# A minibinder along the helix and strand edge of a peptidase

The surface this binder covers, on a peptidase from Propionibacteriales, consists of a helix, the exposed edge of a β-strand beside it, and neighbouring loops. The binder has 82 residues, and its first strand pairs with that edge. All structures and binding outcomes here come from computation, and none has been measured.

Target sequence: MTRHRDRHGRGRRGPMAVPTDPKVPVLRTRRERFDDIALGIVTEIDGRWQSRLGLIEYAVEESPDIPKDWTVEDHIPLGSLERGSGAKPARLVIYRRPIEHRCHTRSEVEAMVLMVVVEQVADLLGIDAEDVDPRYQP

Starting binder: MARRRGRRRPVFLFGNVNVDPERRGENVRRTYEELYRLLREEYGLSEEEIEEALARFFRRLGRAIRRSSARTVRVVLIFEAR

A model of the two together, with the target as the first chain:
Amino acid sequence: MTRHRDRHGRGRRGPMAVPTDPKVPVLRTRRERFDDIALGIVTEIDGRWQSRLGLIEYAVEESPDIPKDWTVEDHIPLGSLERGSGAKPARLVIYRRPIEHRCHTRSEVEAMVLMVVVEQVADLLGIDAEDVDPRYQP
Amino acid sequence: MARRRGRRRPVFLFGNVNVDPERRGENVRRTYEELYRLLREEYGLSEEEIEEALARFFRRLGRAIRRSSARTVRVVLIFEAR
């Protein structure tokens, strides 16, 4: 049972424990890094259009559902948009695995997530993607 | 805490809150009740999970109100859902 000196008695690593104020670096999973990228981009785009946006859920999911009649010539979606109804929020989904499969660097992930979010916000607003964010490049 | 079977997915729910000083108390209370119900009914969160998410949300709302003179502010509710 470790003691984090943080006063709350939960426990942490060790010993036996290394009692130190400098924290051991926390390893981040690839998924957690992706979620942080997505939140940052979503927050920026949503903020630009806040006067025209209603209640919106932005979600990160592992993979899209693949229809039974899907073929190799169909594209695997990188995101999806479900419009809201009544009290139900609109739902913009970002699919992590298809995006990560096509990307090798953080910068590429950022660019692809931006593209997905911008395209779907453009669809939701009924305007061109280039007008949503000037960084958009198809 | 997720069950052993599943991973929860992150959700970032953005919305506008009317923070007009004359109706702020009523609007904030209504927002709390509506989000609580939404999180329980649509997303299936436990009472503890809802309270944690809403505590963070209302801290964000407080900061947004202090930074802006606008009557409506945009705030995010962040949580994990199934």

Binder residues P10, F12 and F14 face the target's helix and strand, while L13 points the other way. Binder Y43 meets target E57, and binder R74 reaches target D46. Each candidate is built from the best design so far and compared with it.

## The binder's helix and first strand

The first candidate carries L38R, in the binder's helix, where leucine has no lasting contact with the target. Should we consider it a downgrade? No, it is a predicted upgrade. R38 hydrogen-bonds to the backbone of target A87, probably because arginine has the length and polar tip to reach that loop. Binder R7 also leaves the like-charged target R31. We keep L38R.

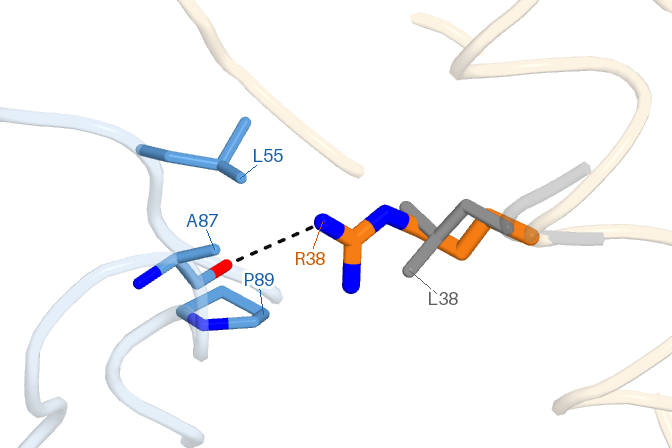
L38R near target L55, A87 and P89, with the old side chain gray, the new one orange and target residues blue. Here and below, any dashes link polar atoms that lie close in one sampled model; a bond that most other predictions lack is treated as absent in the text.

E42V replaces another residue of the binder's helix that stays clear of the target. Is it true or false that this weakens binding? False; predicted binding barely shifts. Valine makes no contact either, which probably explains the indifference, and we set the candidate aside.

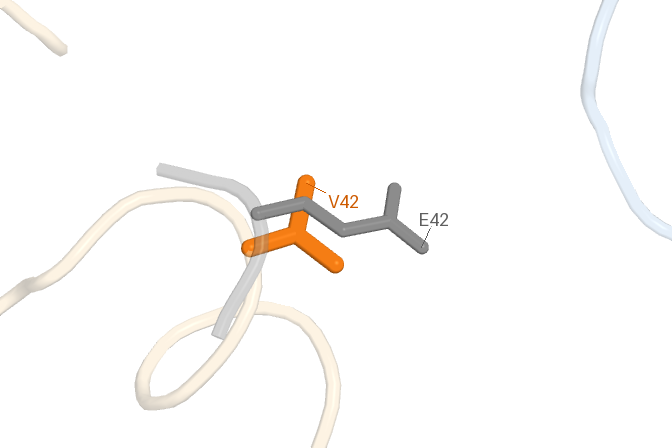
E42V, with no target residue close enough to be drawn.

Now E42V is paired with F12W. On the binder's first strand, F12 rests against target A38, L39 and Y58 and forms a backbone hydrogen bond with Y58. If we swap in both, does the binder hold on any differently? Yes, it is predicted to hold on better. W12 preserves those contacts and spreads to target D35, V42 and V60, although binder I78 slips off target L39. Since E42V alone changed little, the likely cause is the larger ring covering more of this mostly nonpolar patch. Both replacements carry forward.

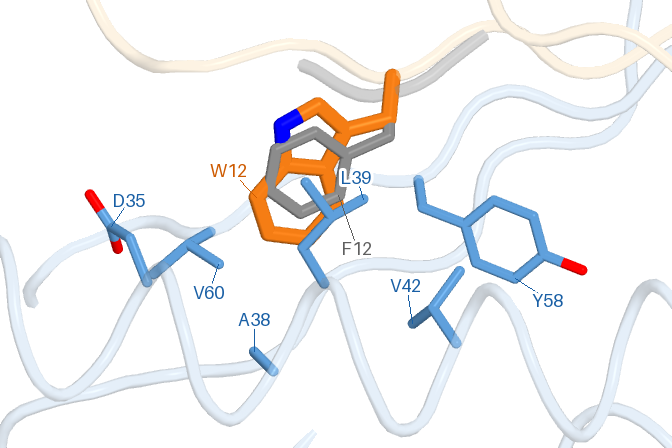
F12W among target D35, A38, L39, V42, Y58 and V60.

## The two faces of the paired strand

Binder L13 lies against target L55, E57 and P89. In which direction does L13Y shift affinity? Downward, by the prediction. Tyrosine retains E57 and P89 but loses L55, and binder N16 gives up its hydrogen bond to the backbone of target L53. A flat, rigid ring may fit beside L55 less well than leucine does.

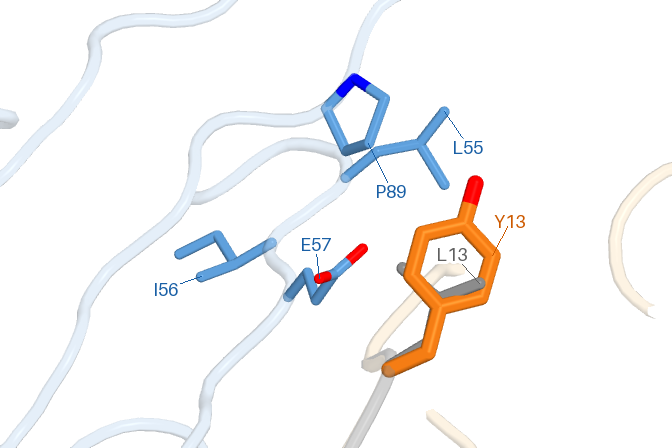
L13Y beside target L55, I56, E57 and P89.

The next candidate combines L13H, at that same site, with F14Y. Binder F14 nestles among target V42, T43, D46 and Y58, and its backbone hydrogen-bonds with I56. Does the pair improve binding, or is it a liability? It is a severe predicted liability, and the binder can no longer be placed reliably. Both replacements add polar atoms where nonpolar side chains were sheltered, a plausible cost, but this candidate cannot divide the blame.

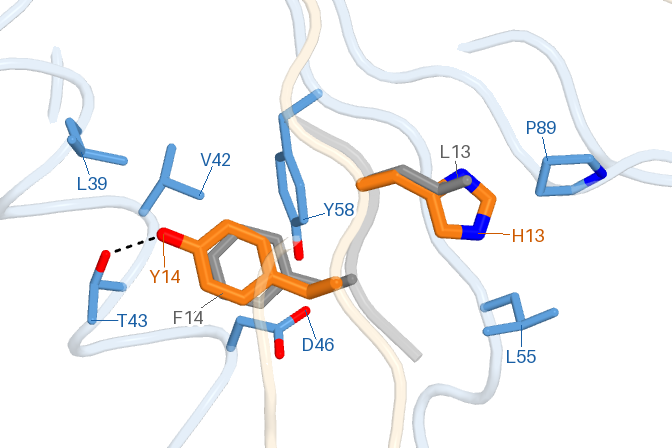
F14Y and L13H with target L39, V42, T43, D46, L55, Y58 and P89.

F14W puts a larger ring into phenylalanine's pocket between the target's helix and Y58. Would you rate it positive, negative or null for affinity? Strongly negative, most likely. W14 touches target L39 and hydrogen-bonds to T43, but loses D46 and the backbone bond to I56. Binder R38 also lets go of target A87. The pocket seems too small to take tryptophan comfortably.

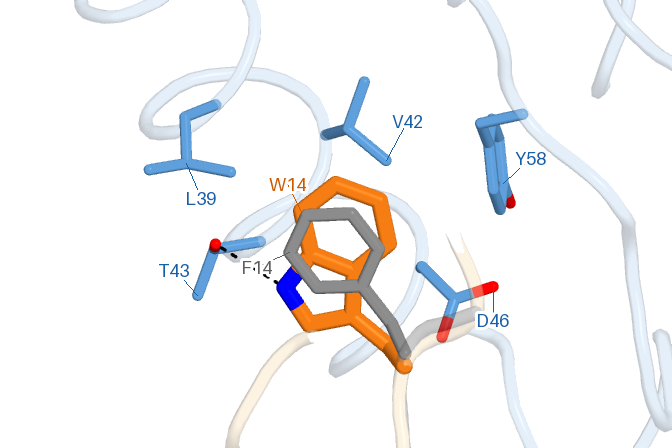
F14W among target L39, V42, T43, D46 and Y58, with the old binder laid onto the new pose.

Suppose F14W comes with W12L, which shrinks the neighbouring binder residue that stretches from target D35 to V60. Is this a downgrade from the best design so far? Yes, a large one in the model. L12 touches only target L39 and Y58, while W14 keeps the I56 backbone bond but loses target V42 and T43. A smaller neighbour does not rescue W14, and because F14W was already so costly, leucine's own effect is unclear.

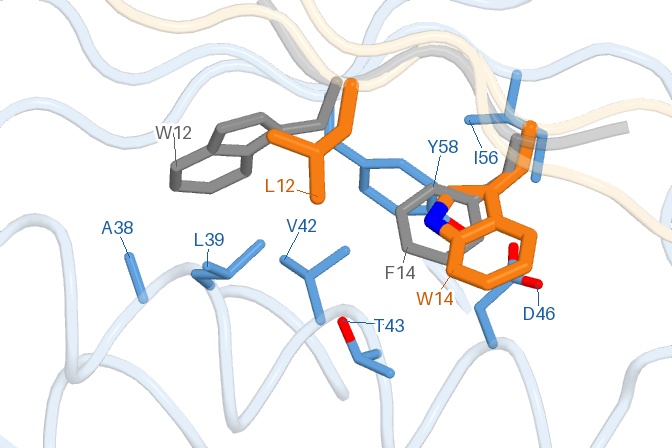
W12L and F14W with target A38, L39, V42, T43, D46, I56 and Y58.

## The flanking contacts and the central pockets

R38Q and Y43E both alter the binder's helix, where R38 bonds to the backbone of target A87 and Y43 leans on and hydrogen-bonds to target E57. True or false: do they make a weaker binder? True, a far weaker one as predicted, with no dependable bound arrangement. Glutamine may fall short of the loop, and glutamate would put a negative charge near E57. Either could be responsible.

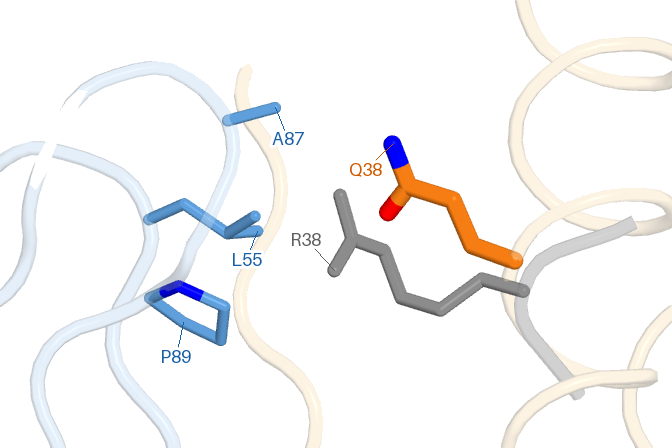
R38Q near target L55, A87 and P89, with the variant laid onto the earlier design's pose.

Y43L replaces that same partner of target E57, and comes with I78W on the binder's second strand, where isoleucine only grazes target L39. With these swapped in, does the grip change? Yes, the binder is predicted to lose its hold badly, and its position becomes uncertain. Leucine cannot supply tyrosine's hydrogen bond, and tryptophan may crowd the target's helix. Both candidates lacking Y43 fare poorly, though neither isolates it.

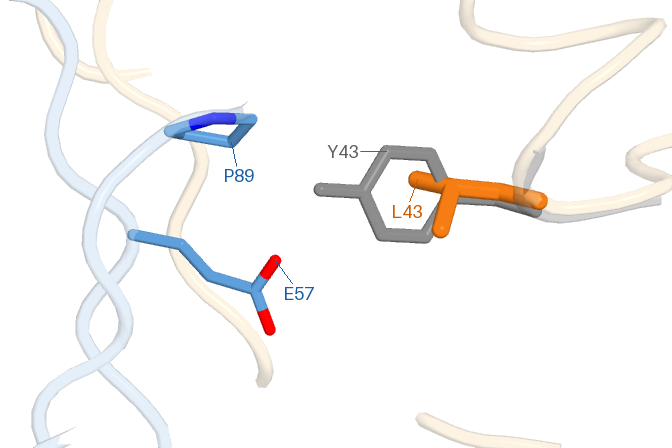
Y43L near target E57 and P89, with the variant laid onto the earlier design's pose.

F14Y now appears alone, adding just a hydroxyl to the ring that sits among target V42, T43, D46 and Y58. Which way does affinity move? Sharply downward, in the prediction. Y14 keeps most contacts and the I56 backbone bond, and trades its nonpolar contact with T43 for a hydrogen bond, so the contacts alone hardly explain the drop. Perhaps the pocket has no room for an extra polar atom. Tyrosine and tryptophan both bond to T43 when tried alone, so a new hydrogen bond is no guarantee of a predicted gain.

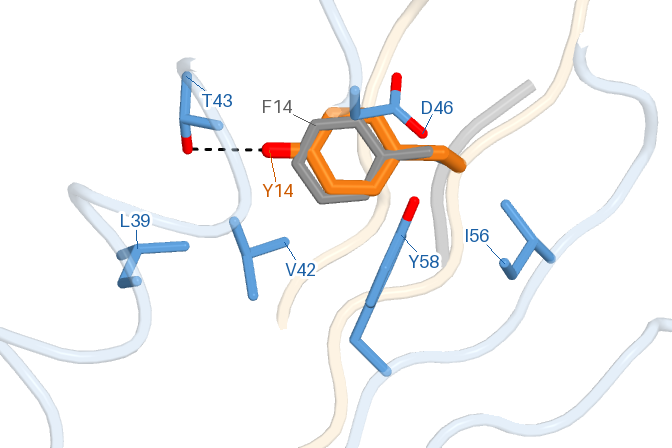
F14Y among target L39, V42, T43, D46, I56 and Y58.

On the binder's second strand, R74 forms a salt bridge with target D46, lies along Q50 and L53, and hydrogen-bonds to the backbone of L53 and G54. Is R74N an improvement or a liability? A liability, as modelled. Asparagine bonds to target D46, Q50 and the backbone of T43, but the binder shifts and its F14 loses the backbone bond to I56. A short, neutral side chain apparently cannot tie the target's helix and loop together as arginine does.

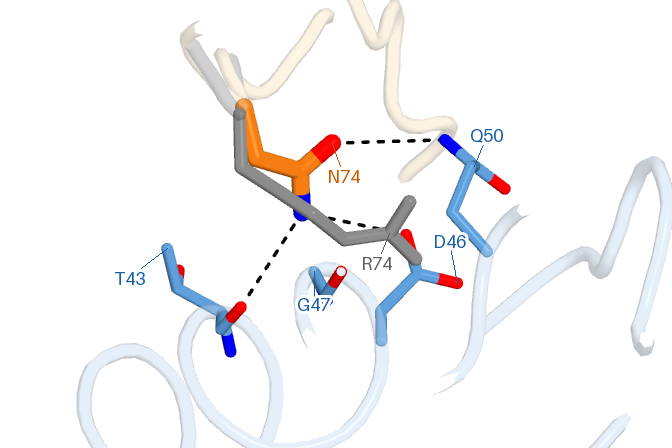
R74N near target T43, D46, G47 and Q50, with the old binder laid onto the new pose.

W12F and R38L restore the starting residues where W12 spans the patch around target L39 and Y58 and R38 reaches target A87. Do we rate the pair positive, negative or null? Negative, the computation suggests. F12 touches only L39 and Y58, and L38 merely brushes target L55, A87 and P89. Losing both coverage and the loop hydrogen bond probably accounts for this, in keeping with the earlier gains.

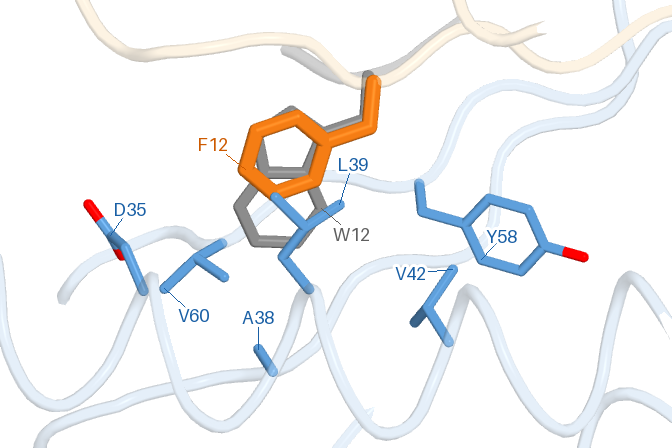
W12F among target D35, A38, L39, V42, Y58 and V60.

## The first strand and its neighbour

Next, W12F gives up the same broad tryptophan contacts in the company of P10A. At this stage binder P10 touches only target V60. Should this candidate count as a downgrade? No, it is a predicted upgrade. A10 meets target D35 and forms a backbone hydrogen bond with V60, while F12 contacts A38, L39, Y58 and V60. Binder I78 returns to target L39 and binder E80 forms a salt bridge with target R31, although the binder's L13 loses P89 and its N16 loses L53.

This sequence differs from the earlier E42V candidate only by P10A, which points to alanine as the source of the gain. Removing proline's rigid ring may let the strand settle more easily along the target. We keep both replacements.

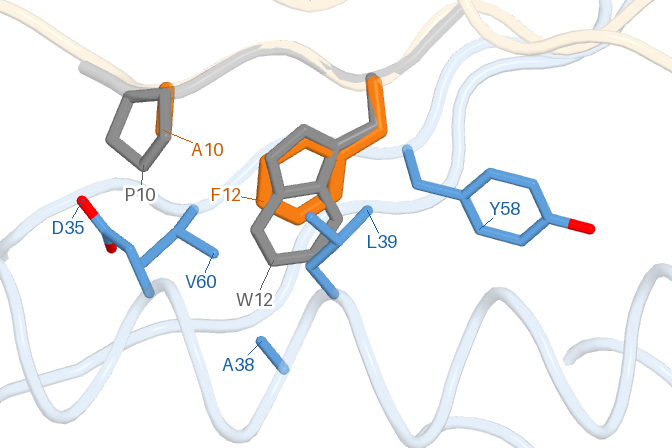
W12F and P10A with target D35, A38, L39, Y58 and V60, the old binder laid onto the new pose.

F12I exchanges the ring lying against target A38, L39, Y58 and V60 for a branched aliphatic side chain. Is it true or false that binding weakens? True; it is predicted to weaken greatly, and no trustworthy complex emerges. Isoleucine suits strands, but it probably lacks the reach and flat surface that phenylalanine and tryptophan offer this patch.

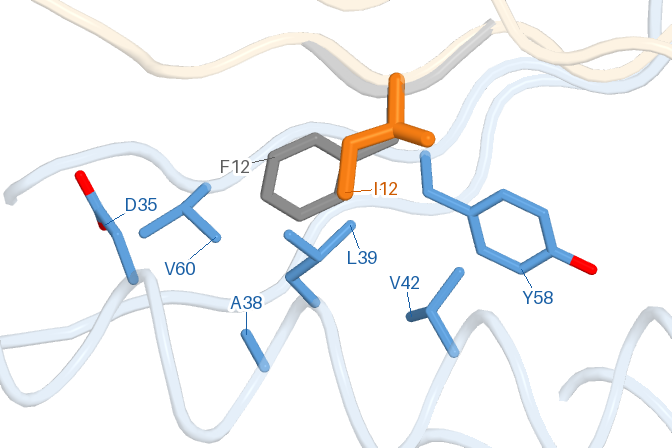
F12I among target D35, A38, L39, V42, Y58 and V60.

R9A removes a binder arginine that forms a salt bridge with target E61 but lies near the like-charged R91. It comes with F14M, in the pocket lined by target V42, T43, D46 and Y58. Does the binder hold on any differently? Not really; predicted binding is about the same. A9 only skims target V60 and E61, while M14 reproduces phenylalanine's contacts, including the I56 backbone bond. Flexible, nonpolar methionine seems to fit, and the lost attraction at position 9 may be offset by the lost repulsion. The two replacements could also mask each other, and neither is kept.

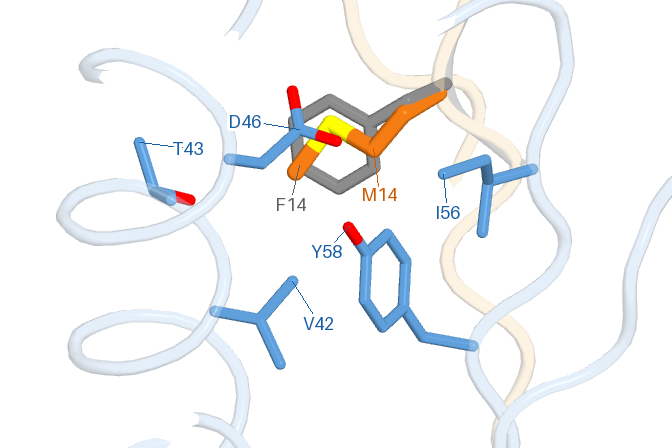
F14M among target V42, T43, D46, I56 and Y58.

R74K preserves the positive charge of the binder residue that links target D46 to the loop at L53 and G54. In which direction does affinity go? Steeply downward, according to the model. Lysine retains the D46 salt bridge and bonds to Q50, but the bonds to the loop backbone disappear. Binder L13 also loses target L55, and binder F14 loses its bond to I56. As asparagine suggested too, the site seems to need arginine's broad guanidinium group, which donates hydrogen bonds in several directions.

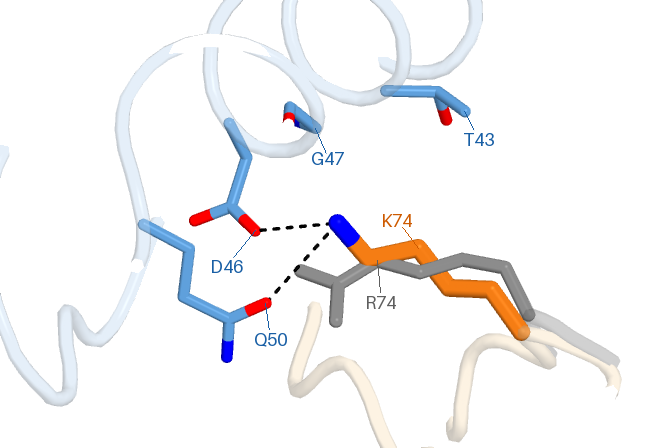
R74K near target T43, D46, G47 and Q50, with the old binder laid onto the new pose.

## What this surface asks of a binder

The best design overall is the candidate made with P10A and W12F. It differs from the start by P10A, L38R and E42V, has a confidently modelled interface, and is predicted to bind far better.

Final binder: MARRRGRRRAVFLFGNVNVDPERRGENVRRTYEELYRRLREVYGLSEEEIEEALARFFRRLGRAIRRSSARTVRVVLIFEAR

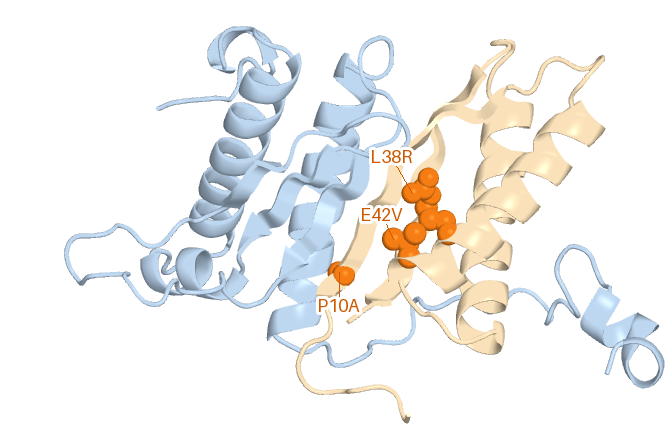
The whole final complex, with the target pale blue, the binder pale orange and side chains that differ from the start as orange spheres.

The predictions favor a binder strand whose positions 10, 12 and 14 pair through the backbone with target V60, Y58 and I56. They prefer alanine to proline at 10, an aromatic ring at 12, and leucine to tyrosine at 13. Position 14 suits a nonpolar side chain of moderate size, either phenylalanine or possibly methionine.

Around that strand, they favor arginine at binder position 74, joining target D46 to the loop backbone. Tyrosine at 43, facing target E57, looks worth keeping, though it was never replaced alone. Arginine at 38 helped when introduced, but its bond to target A87 is not a steady feature of the final complex, and position 42 seems to matter little.

The predictions argue against isoleucine at 12, tyrosine or tryptophan at 14, and asparagine or lysine at 74, where matching the charge is not enough.